# Side-chain swaps in a minibinder against bS18-alanine N-acetyltransferase

The target is [ribosomal protein bS18]-alanine N-acetyltransferase from Gammaproteobacteria.

Target sequence: MDESDLDWVMGVETSAYDFPWSHQGFEKALDDGLSYVFCDANQQPLGYACFLSVLDEVHLLNLCIDPKFHRKGVGAKALKALTAHFQSADFAVMFLEVRQSNPAVRLYKKLGFVEDGVRPNYYPVKTLNNAEKTSQREDAILMSCRLD

Starting minibinder, 94 residues: MTLMEYLRRLFGNRDQEITDLVGRIVNAALDELGLEFEDLAGAENRKRVRAVVFAKVMEEKRAGLSDDRLAKLRRFFREFLLQVVYDFNGYSPI

This is the structural model for those sequences.
């Protein structure tokens, strides 16, 4: 990923999430140097991922597939390639956090991720009601995959 | 806010000895690099600090830090560095 990708990334990010990252947030992710764009054989961008490394550990902060390419195995293929990449770079483990309701949990389990725990009420939830009471939040599932 | 105030806010009463050890290691890394806590807003500075922190964690292992305490120290560094990135970059959880 580089600066020339950011307009497309922001378009996908804002269409995919209720609480998207800012353009500045992606600029800072580029400075970390662990951000990737996935392309097909024709160089068409399909999705992106942003990571942070901590010691010999890598954290998946954002993984997004353009909605136009959902249900085509793009996420599985991308994540397999990324785990192999970080394994070859001598990382010991990949961590992620995911909404309890996110169907990607099943994908992560098939790819060798295990559940480590739950963070209660971690994610904000967009509500359609009058919002005359407290906003609702959703649990995060903490998952990890050994790479060593 | 000072590094130690930040760490106490992040970790609370979970483990004061490990919190203090994190603070000593991060401060030593910052001092070695000529950086302040606020300089962790920069990705290159976080990368440099992370490398020095890793070396200092290995020194603690060689000096006899138990495997259980080492694992806890690594978890606390993970939580600290993630929270620093979220706070300084303004990320929302996805």
């Amino acid at each position: 990923m580089d600066e020339s990708d950011l307009d497309w990334v922001m378009g996908v990010e804002t269409s995919a999430y209720d609480f998207p990252w800012s353009h500045q947030g992606f600029e800072k992710a580029l400075d970390d140097g662990l951000s990737y764009v996935f392309c097909d054989a024709n160089q068409q961008p399909l999705g992106y991922a942003c990571f942070l490394s901590v010691l010999d550990e890598v954290h998946l902060l954002n993984l997004c597939i353009d909605p136009k390419f959902h249900r085509k195995g793009v996420g599985a293929k991308a994540l397999k390639a990324l785990t192999a990449h970080f394994q070859s770079a001598d990382f010991a483990v990949m961590f992620l956090e995911v909404r309890q309701s996110n169907p990607a949990v099943r994908l992560y389990k098939k790819l060798g991720f295990v559940e480590d725990g739950v963070r209660p009420n971690y994610y904000p939830v967009k509500t359609l009601n009058n919002a005359e009471k407290t906003s609702q939040r959703e649990d995060a599932i903490l998952m990890s995959c050994r790479l060593d | 806010m000072t590094l130690m105030e930040y760490l106490r806010r992040l970790f609370g009463n979970r483990d004061q000895e490990i919190t203090d050890l994190v603070g000593r290691i991060v401060n030593a890394a910052l001092d070695e690099l000529g950086l302040e806590f606020e300089d962790l807003a920069g990705a290159e500075n976080r990368k440099r600090v992370r490398a020095v922190v890793f070396a200092k964690v290995m020194e603690e292992k060689r000096a006899g830090l138990s495997d259980d305490r080492l694992a806890k120290l690594r978890r606390f560094f993970r939580e600290f560095l993630l929270q620093v990135v979220y706070d300084f970059n303004g990320y929302s959880p996805i």

All structures and outcomes here are computed predictions, untested by experiment.

## The binder's fifth helix and terminal loop

Trial 1. What happens when R74L puts a leucine into the binder's fifth helix?

Result: The variant is expected to be a weaker binder, so the starting sequence remains the working design. Arg74 lies against the target's Leu55 and forms salt bridges with its Asp56 and Glu57. Leucine is uncharged, so losing those bridges is the likely cost, though the variant has no reliable pose to confirm it.

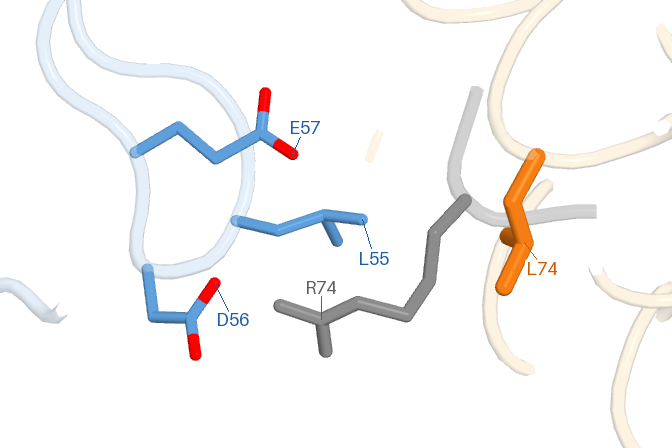
R74L beside target Leu55, Asp56 and Glu57, with the old side chain gray, the new one orange and the target's residues blue. These views use one predicted model apiece and draw its polar contacts as dashes; the description keeps to bonds found in a majority of the models.

Trial 2. One turn along the same helix, how does R78W fare?

Result: Weaker binding is predicted, and the swap is dropped. Arg78 pairs its charge with the target's Glu57 while resting against target His59 and Phe95. Tryptophan could in principle suit those rings, but it cannot replace the salt bridge, and its placement is uncertain.

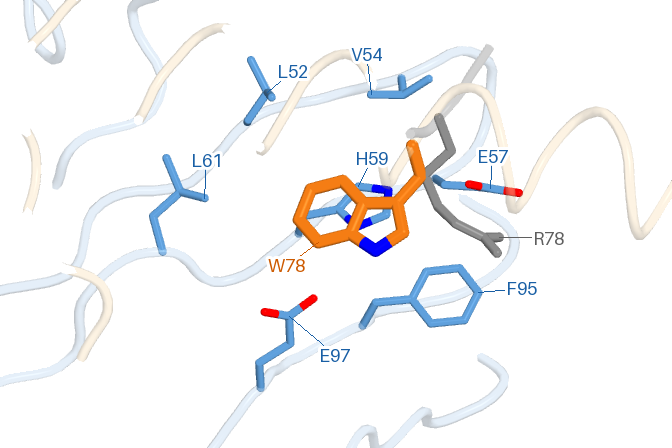
R78W among target residues including Glu57, His59 and Phe95.

Trial 3. What about a smaller, more polar ring there, with R78H?

Result: This too is expected to be a weaker binder than the working design. No dependable pose emerges, but histidine is shorter than arginine and mostly uncharged at neutral pH, which probably makes it a poor partner for target Glu57.

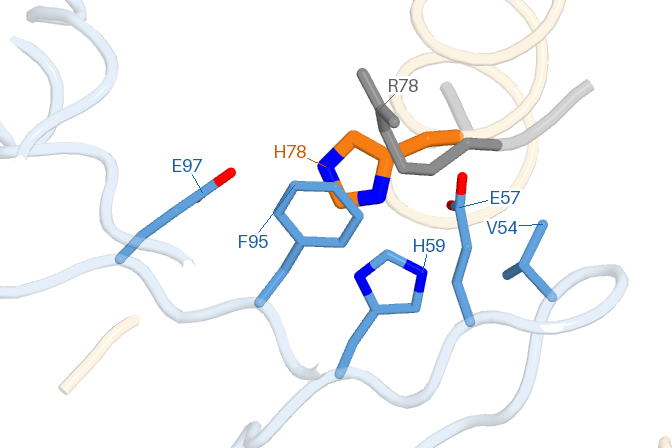
R78H near target Glu57, His59, Phe95 and Glu97.

Trial 4. In the binder's terminal loop, what does Y91R do?

Result: The prediction is a weaker binder, so tyrosine stays. Tyr91 sits against the target's Trp21 and Gly25 and hydrogen-bonds to the target backbone at Gly25 and Ala29. The arginine variant cannot be placed with confidence; a charge may be unwelcome on this largely nonpolar patch, especially near target Lys28.

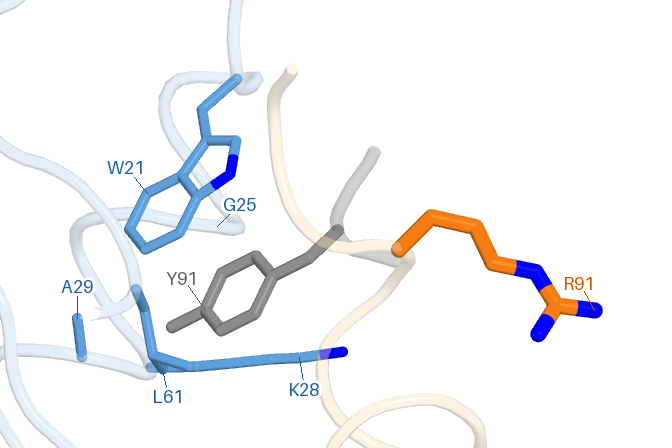
Y91R with target Trp21, Gly25, Lys28 and Ala29.

Trial 5. Back on the fifth helix, how does the aliphatic swap R78L compare?

Result: Binding is expected to weaken, and Arg78 is kept. Leucine's contacts are unresolved. Tryptophan, histidine and leucine differ in size and shape, yet all lack a dependable positive charge, which points to the bridge with target Glu57 as the shared loss.

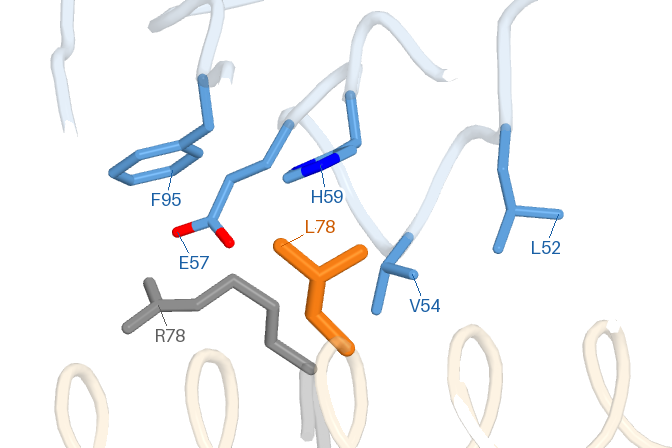
R78L alongside target Val54, Glu57, His59 and Phe95.

Trial 6. What if the binder's loop takes a negative charge, with Y91D?

Result: A weaker binder is expected, and the working design stands. Aspartate gives up the ring that meets target Trp21 and Gly25, and the variant has no trustworthy pose. With both charges faring poorly at this position, the cost of pulling a charged group out of water is a plausible cause.

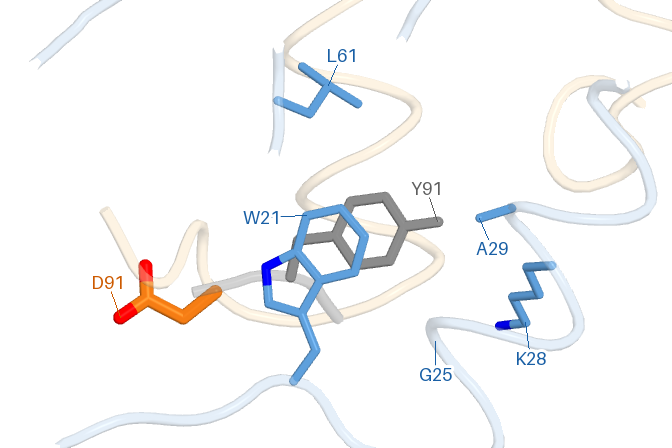
Y91D laid onto the earlier design's pose, near target Trp21, Gly25, Lys28 and Ala29.

## Along the binder's fourth and fifth helices

Trial 7. On the fourth helix, what follows from exchanging one hydrophobic side chain for another, with F54I?

Result: The swap is predicted to weaken binding and is set aside. The binder's Phe54 leans on the target's Leu55. Isoleucine is shorter and branches close to the backbone, so it may fail to reach that leucine, although the modelled complex is too uncertain to show this.

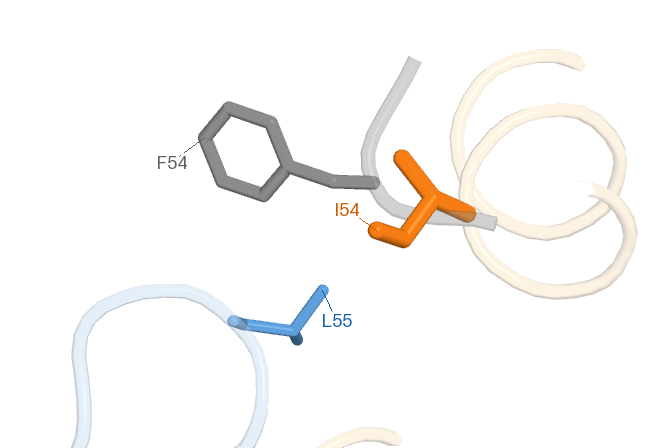
F54I next to target Leu55.

Trial 8. Two turns earlier on that helix, what is the effect of R46H?

Result: Expected binding is about the same, and the working design keeps its arginine. Arg46 forms a salt bridge with target Asp32, while the histidine variant has no clear pose. The contacts do not explain the tie, though it suggests that this bridge contributes little.

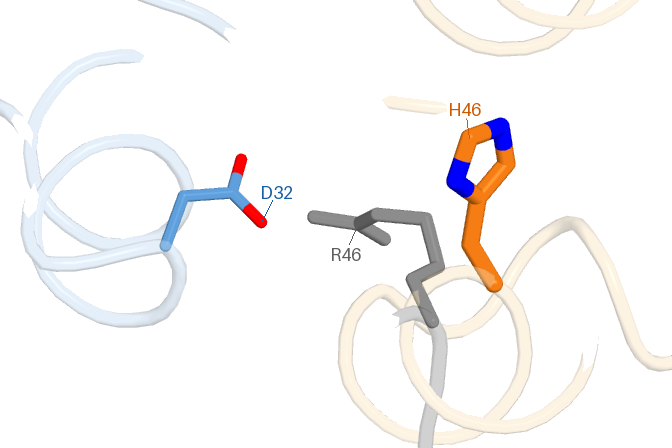
R46H next to target Asp32.

Trial 9. At the end of the fifth helix, how does N89Q turn out?

Result: It is expected to give a weaker binder and is not carried forward. Asn89 rests against target Lys28. Glutamine carries the same amide one carbon farther out, which might fit less well, but without a reliable pose the cause stays open.

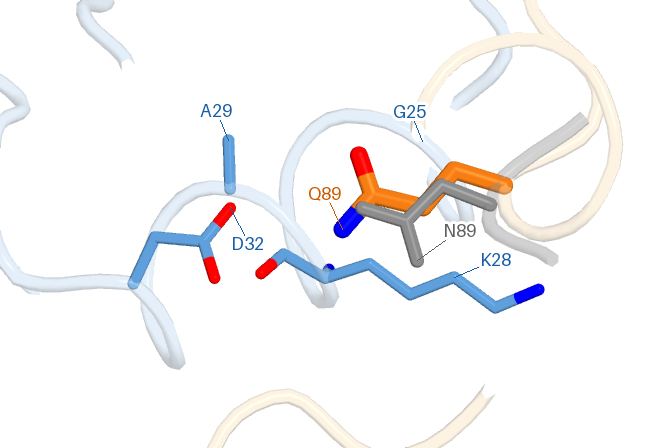
N89Q near target Gly25, Lys28, Ala29 and Asp32.

Trial 10. Within the fifth helix, what happens when L81A shortens a side chain to a methyl group?

Result: The variant is expected to be a far stronger binder and becomes the working design. Ala81 touches target Val54, just as Leu81 does. Elsewhere, binder Phe54 gains contact with target Asp56, and binder Asn89 gains a hydrogen bond to target Asp32. Binder Arg78 loses contact with target His59, and binder Tyr91 loses its hydrogen bonds to the target backbone.

One reading is that leucine is too bulky here, and that alanine lets the helix settle differently against the target's strands. A larger hydrophobic group helps only where there is room for it.

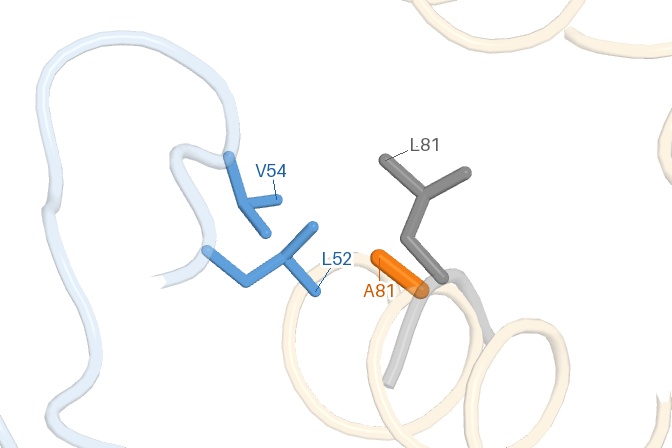
L81A facing target Leu52 and Val54.

## The binder's loop at target Trp21

Trial 11. With Ala81 in place, what does removing a hydroxyl group through Y91F do?

Result: Predicted binding is weaker than that of the working design, which is retained. Tyr91 now contacts target Trp21, Gly25 and Leu61, whereas phenylalanine keeps only Trp21 and Gly25. Added packing of binder Arg50 on target Val54, and of binder Leu82 on target Leu52, apparently does not compensate.

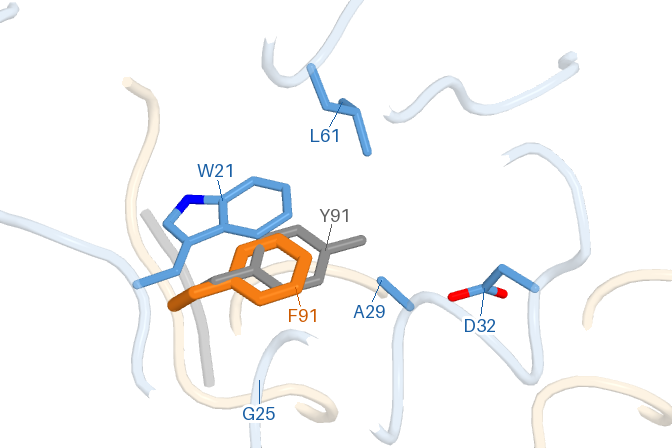
Y91F with target Trp21, Gly25 and Leu61.

Trial 12. And a branched side chain at the same position, with Y91I?

Result: A stronger binder is expected, and Y91I joins L81A in the working design. Ile91 touches target Trp21 and Gly25 and gives up Leu61, just as phenylalanine does, so those contacts alone cannot explain the difference.

The surroundings shift, however. Binder Pro93 leaves target Tyr122 and meets target Leu61. Binder Arg50 now lies against target Ser53 and hydrogen-bonds to its side chain instead of its backbone, while binder Asn89 loses its bond to target Asp32. A compact nonpolar residue may let the loop seat itself better than a ring allows.

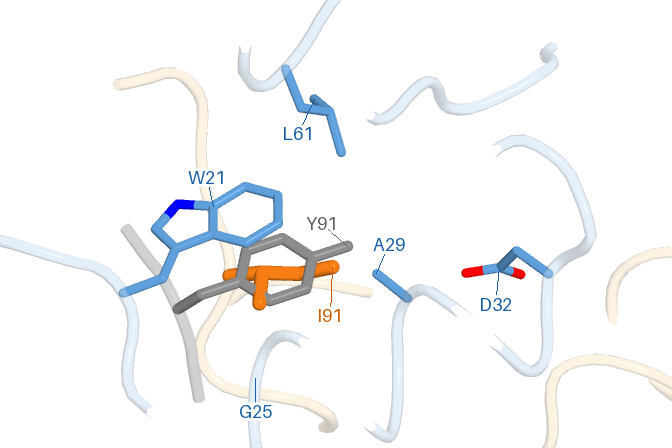
Y91I with target Trp21, Gly25, Ala29 and Leu61.

## The target's strands and their surroundings

Trial 13. What comes of neutralizing a charge on the binder's fifth helix with E79Q?

Result: Binding is predicted to be essentially unchanged, and the swap is not adopted. Glu79 only grazes target Arg119, and Gln79 makes no consistent contact with the target. Opposite charges that meet so loosely probably add little.

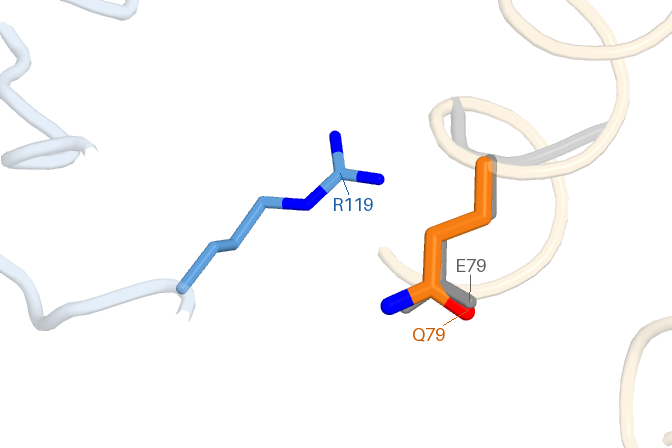
E79Q near target Arg119.

Trial 14. How does the same helix respond to A81R?

Result: This variant is expected to be a far weaker binder, so Ala81 stays. The alanine's methyl group sits against target Val54, while the arginine variant has no credible pose. A long, charged side chain probably cannot be accommodated in this close nonpolar contact, which agrees with alanine also outranking leucine.

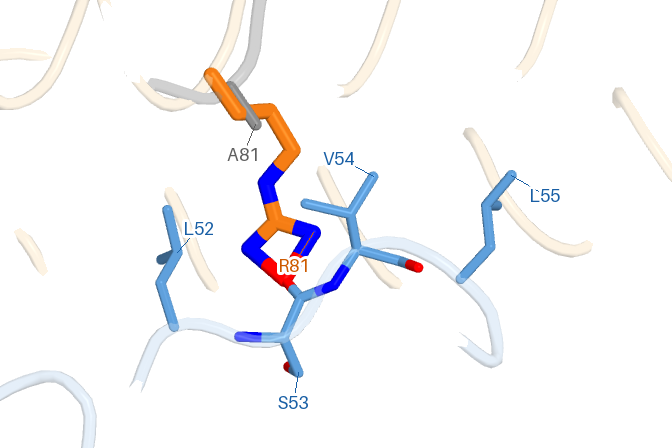
A81R beside target Leu52, Ser53, Val54 and Leu55.

Trial 15. In the terminal loop, what does P93R bring?

Result: The expectation is weaker binding, and proline is retained. Pro93 lies against target Leu61 and Glu97. Arg93 forms a salt bridge with that glutamate and both touches and hydrogen-bonds to target Tyr122, but it also comes close to the positive charge of target Arg119.

Elsewhere, binder Phe88 and Asn89 gain hydrogen bonds, binder Arg50 returns to the backbone of target Ser53, and binder Ile94 loses contact with target Pro20. Repulsion and lost packing may outweigh the new polar contacts.

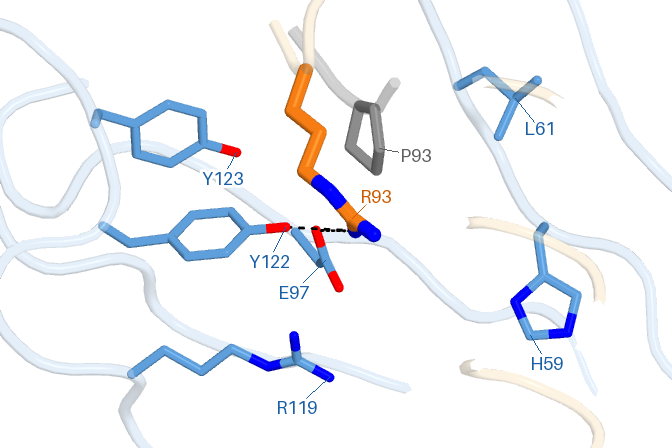
P93R among target Leu61, Glu97, Arg119 and Tyr122.

Trial 16. On the fourth helix, what does the shorter, neutral side chain of R50N do?

Result: It is expected to make a stronger binder and enters the working design. Arg50 contacts target Ser53 and hydrogen-bonds both to it and to the backbone of target Leu55. Asn50 keeps the Leu55 bond and rests against target Val54 instead, while binder Ile91 gains contact with target Ala29. Asparagine may supply the backbone bond with less bulk and less flexibility to lose on binding.

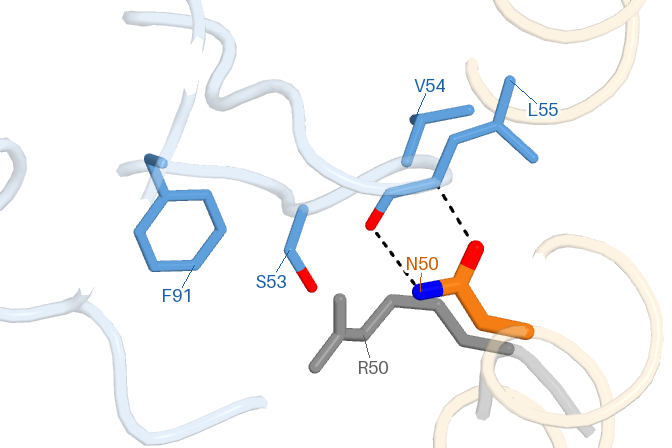
R50N with the target's Ser53, Val54, Leu55 and Phe91.

Trial 17. How does an aromatic ring in the binder's loop fare, with P93Y?

Result: The variant is expected to bind about as well as the working design, which keeps Pro93. Tyrosine retains proline's contacts with target Leu61 and Glu97, adds target His59, Leu60 and Leu96, and hydrogen-bonds to that histidine. Binder Glu44, Leu82 and Phe88 also gain contacts, but binder Arg46 loses its bridge to target Asp32, and binder Ile91 parts from target Ala29. The gains and losses may cancel.

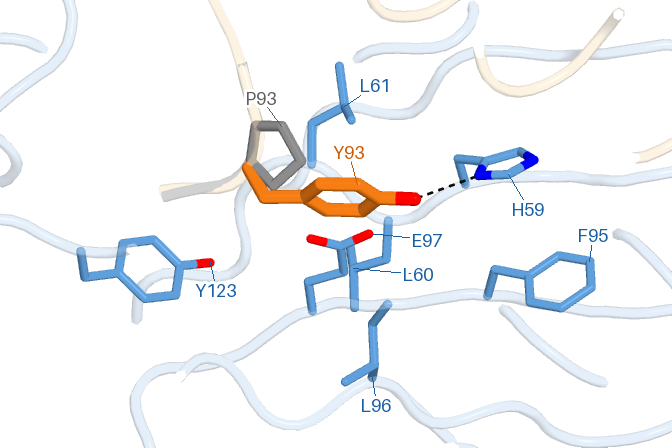
P93Y among target His59, Leu60, Leu61, Leu96 and Glu97.

Trial 18. What happens when I91V trims one carbon from a side chain in that loop?

Result: No real change in binding is expected, and Ile91 stays. Valine keeps target Trp21 and Gly25 but no longer reaches Ala29. Binder Leu82 picks up target Leu52, and the backbone of binder Phe88 bonds to target Lys28, while binder Arg46 loses its salt bridge. Either branched nonpolar residue seems to suit this patch.

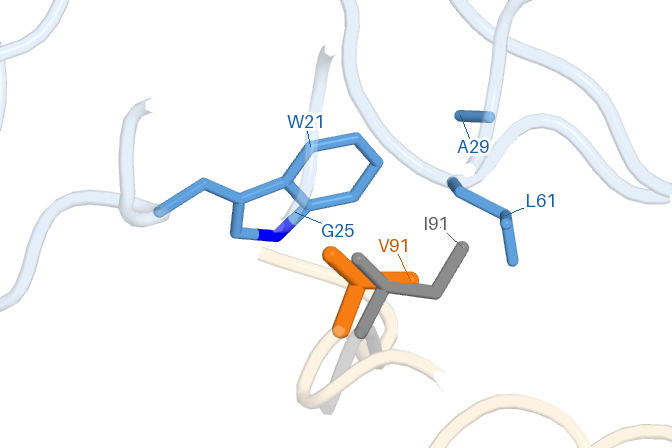
I91V with target Trp21, Gly25, Ala29 and Leu61.

## The whole interface

The best design overall carries R50N, L81A and Y91I. It is expected to be a far stronger binder than the start, and its interface is predicted with confidence.

Final sequence: MTLMEYLRRLFGNRDQEITDLVGRIVNAALDELGLEFEDLAGAENRKRVNAVVFAKVMEEKRAGLSDDRLAKLRRFFREFALQVVYDFNGISPI

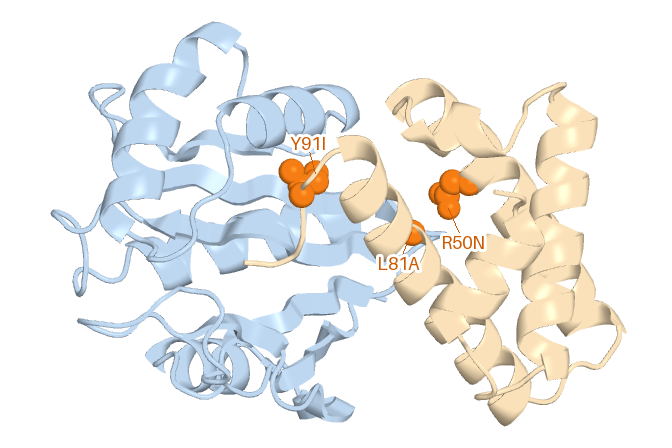
The final complex, with the target pale blue, the binder pale orange and the side chains changed by R50N, L81A and Y91I as orange spheres.

What does this target want from a binder? The predictions favor a close fit around its stretch from Leu52 to Glu57. On the binder, that means a small residue at 81, a short hydrogen-bonding asparagine at 50, phenylalanine over isoleucine at 54, and arginines at 74 and 78 to meet the acidic end of that stretch. In the binder's loop, they favor isoleucine or valine at 91 against target Trp21 and Gly25, and accept proline or tyrosine at 93. Binder positions 46 and 79 each tolerate the one swap tried.

The predictions argue against removing the positive charge at binder positions 74 or 78, lengthening Asn89 to glutamine, placing a charge at 91, or putting arginine at 93 near target Arg119. Most strongly, they disfavor a bulky side chain at binder position 81, opposite target Val54.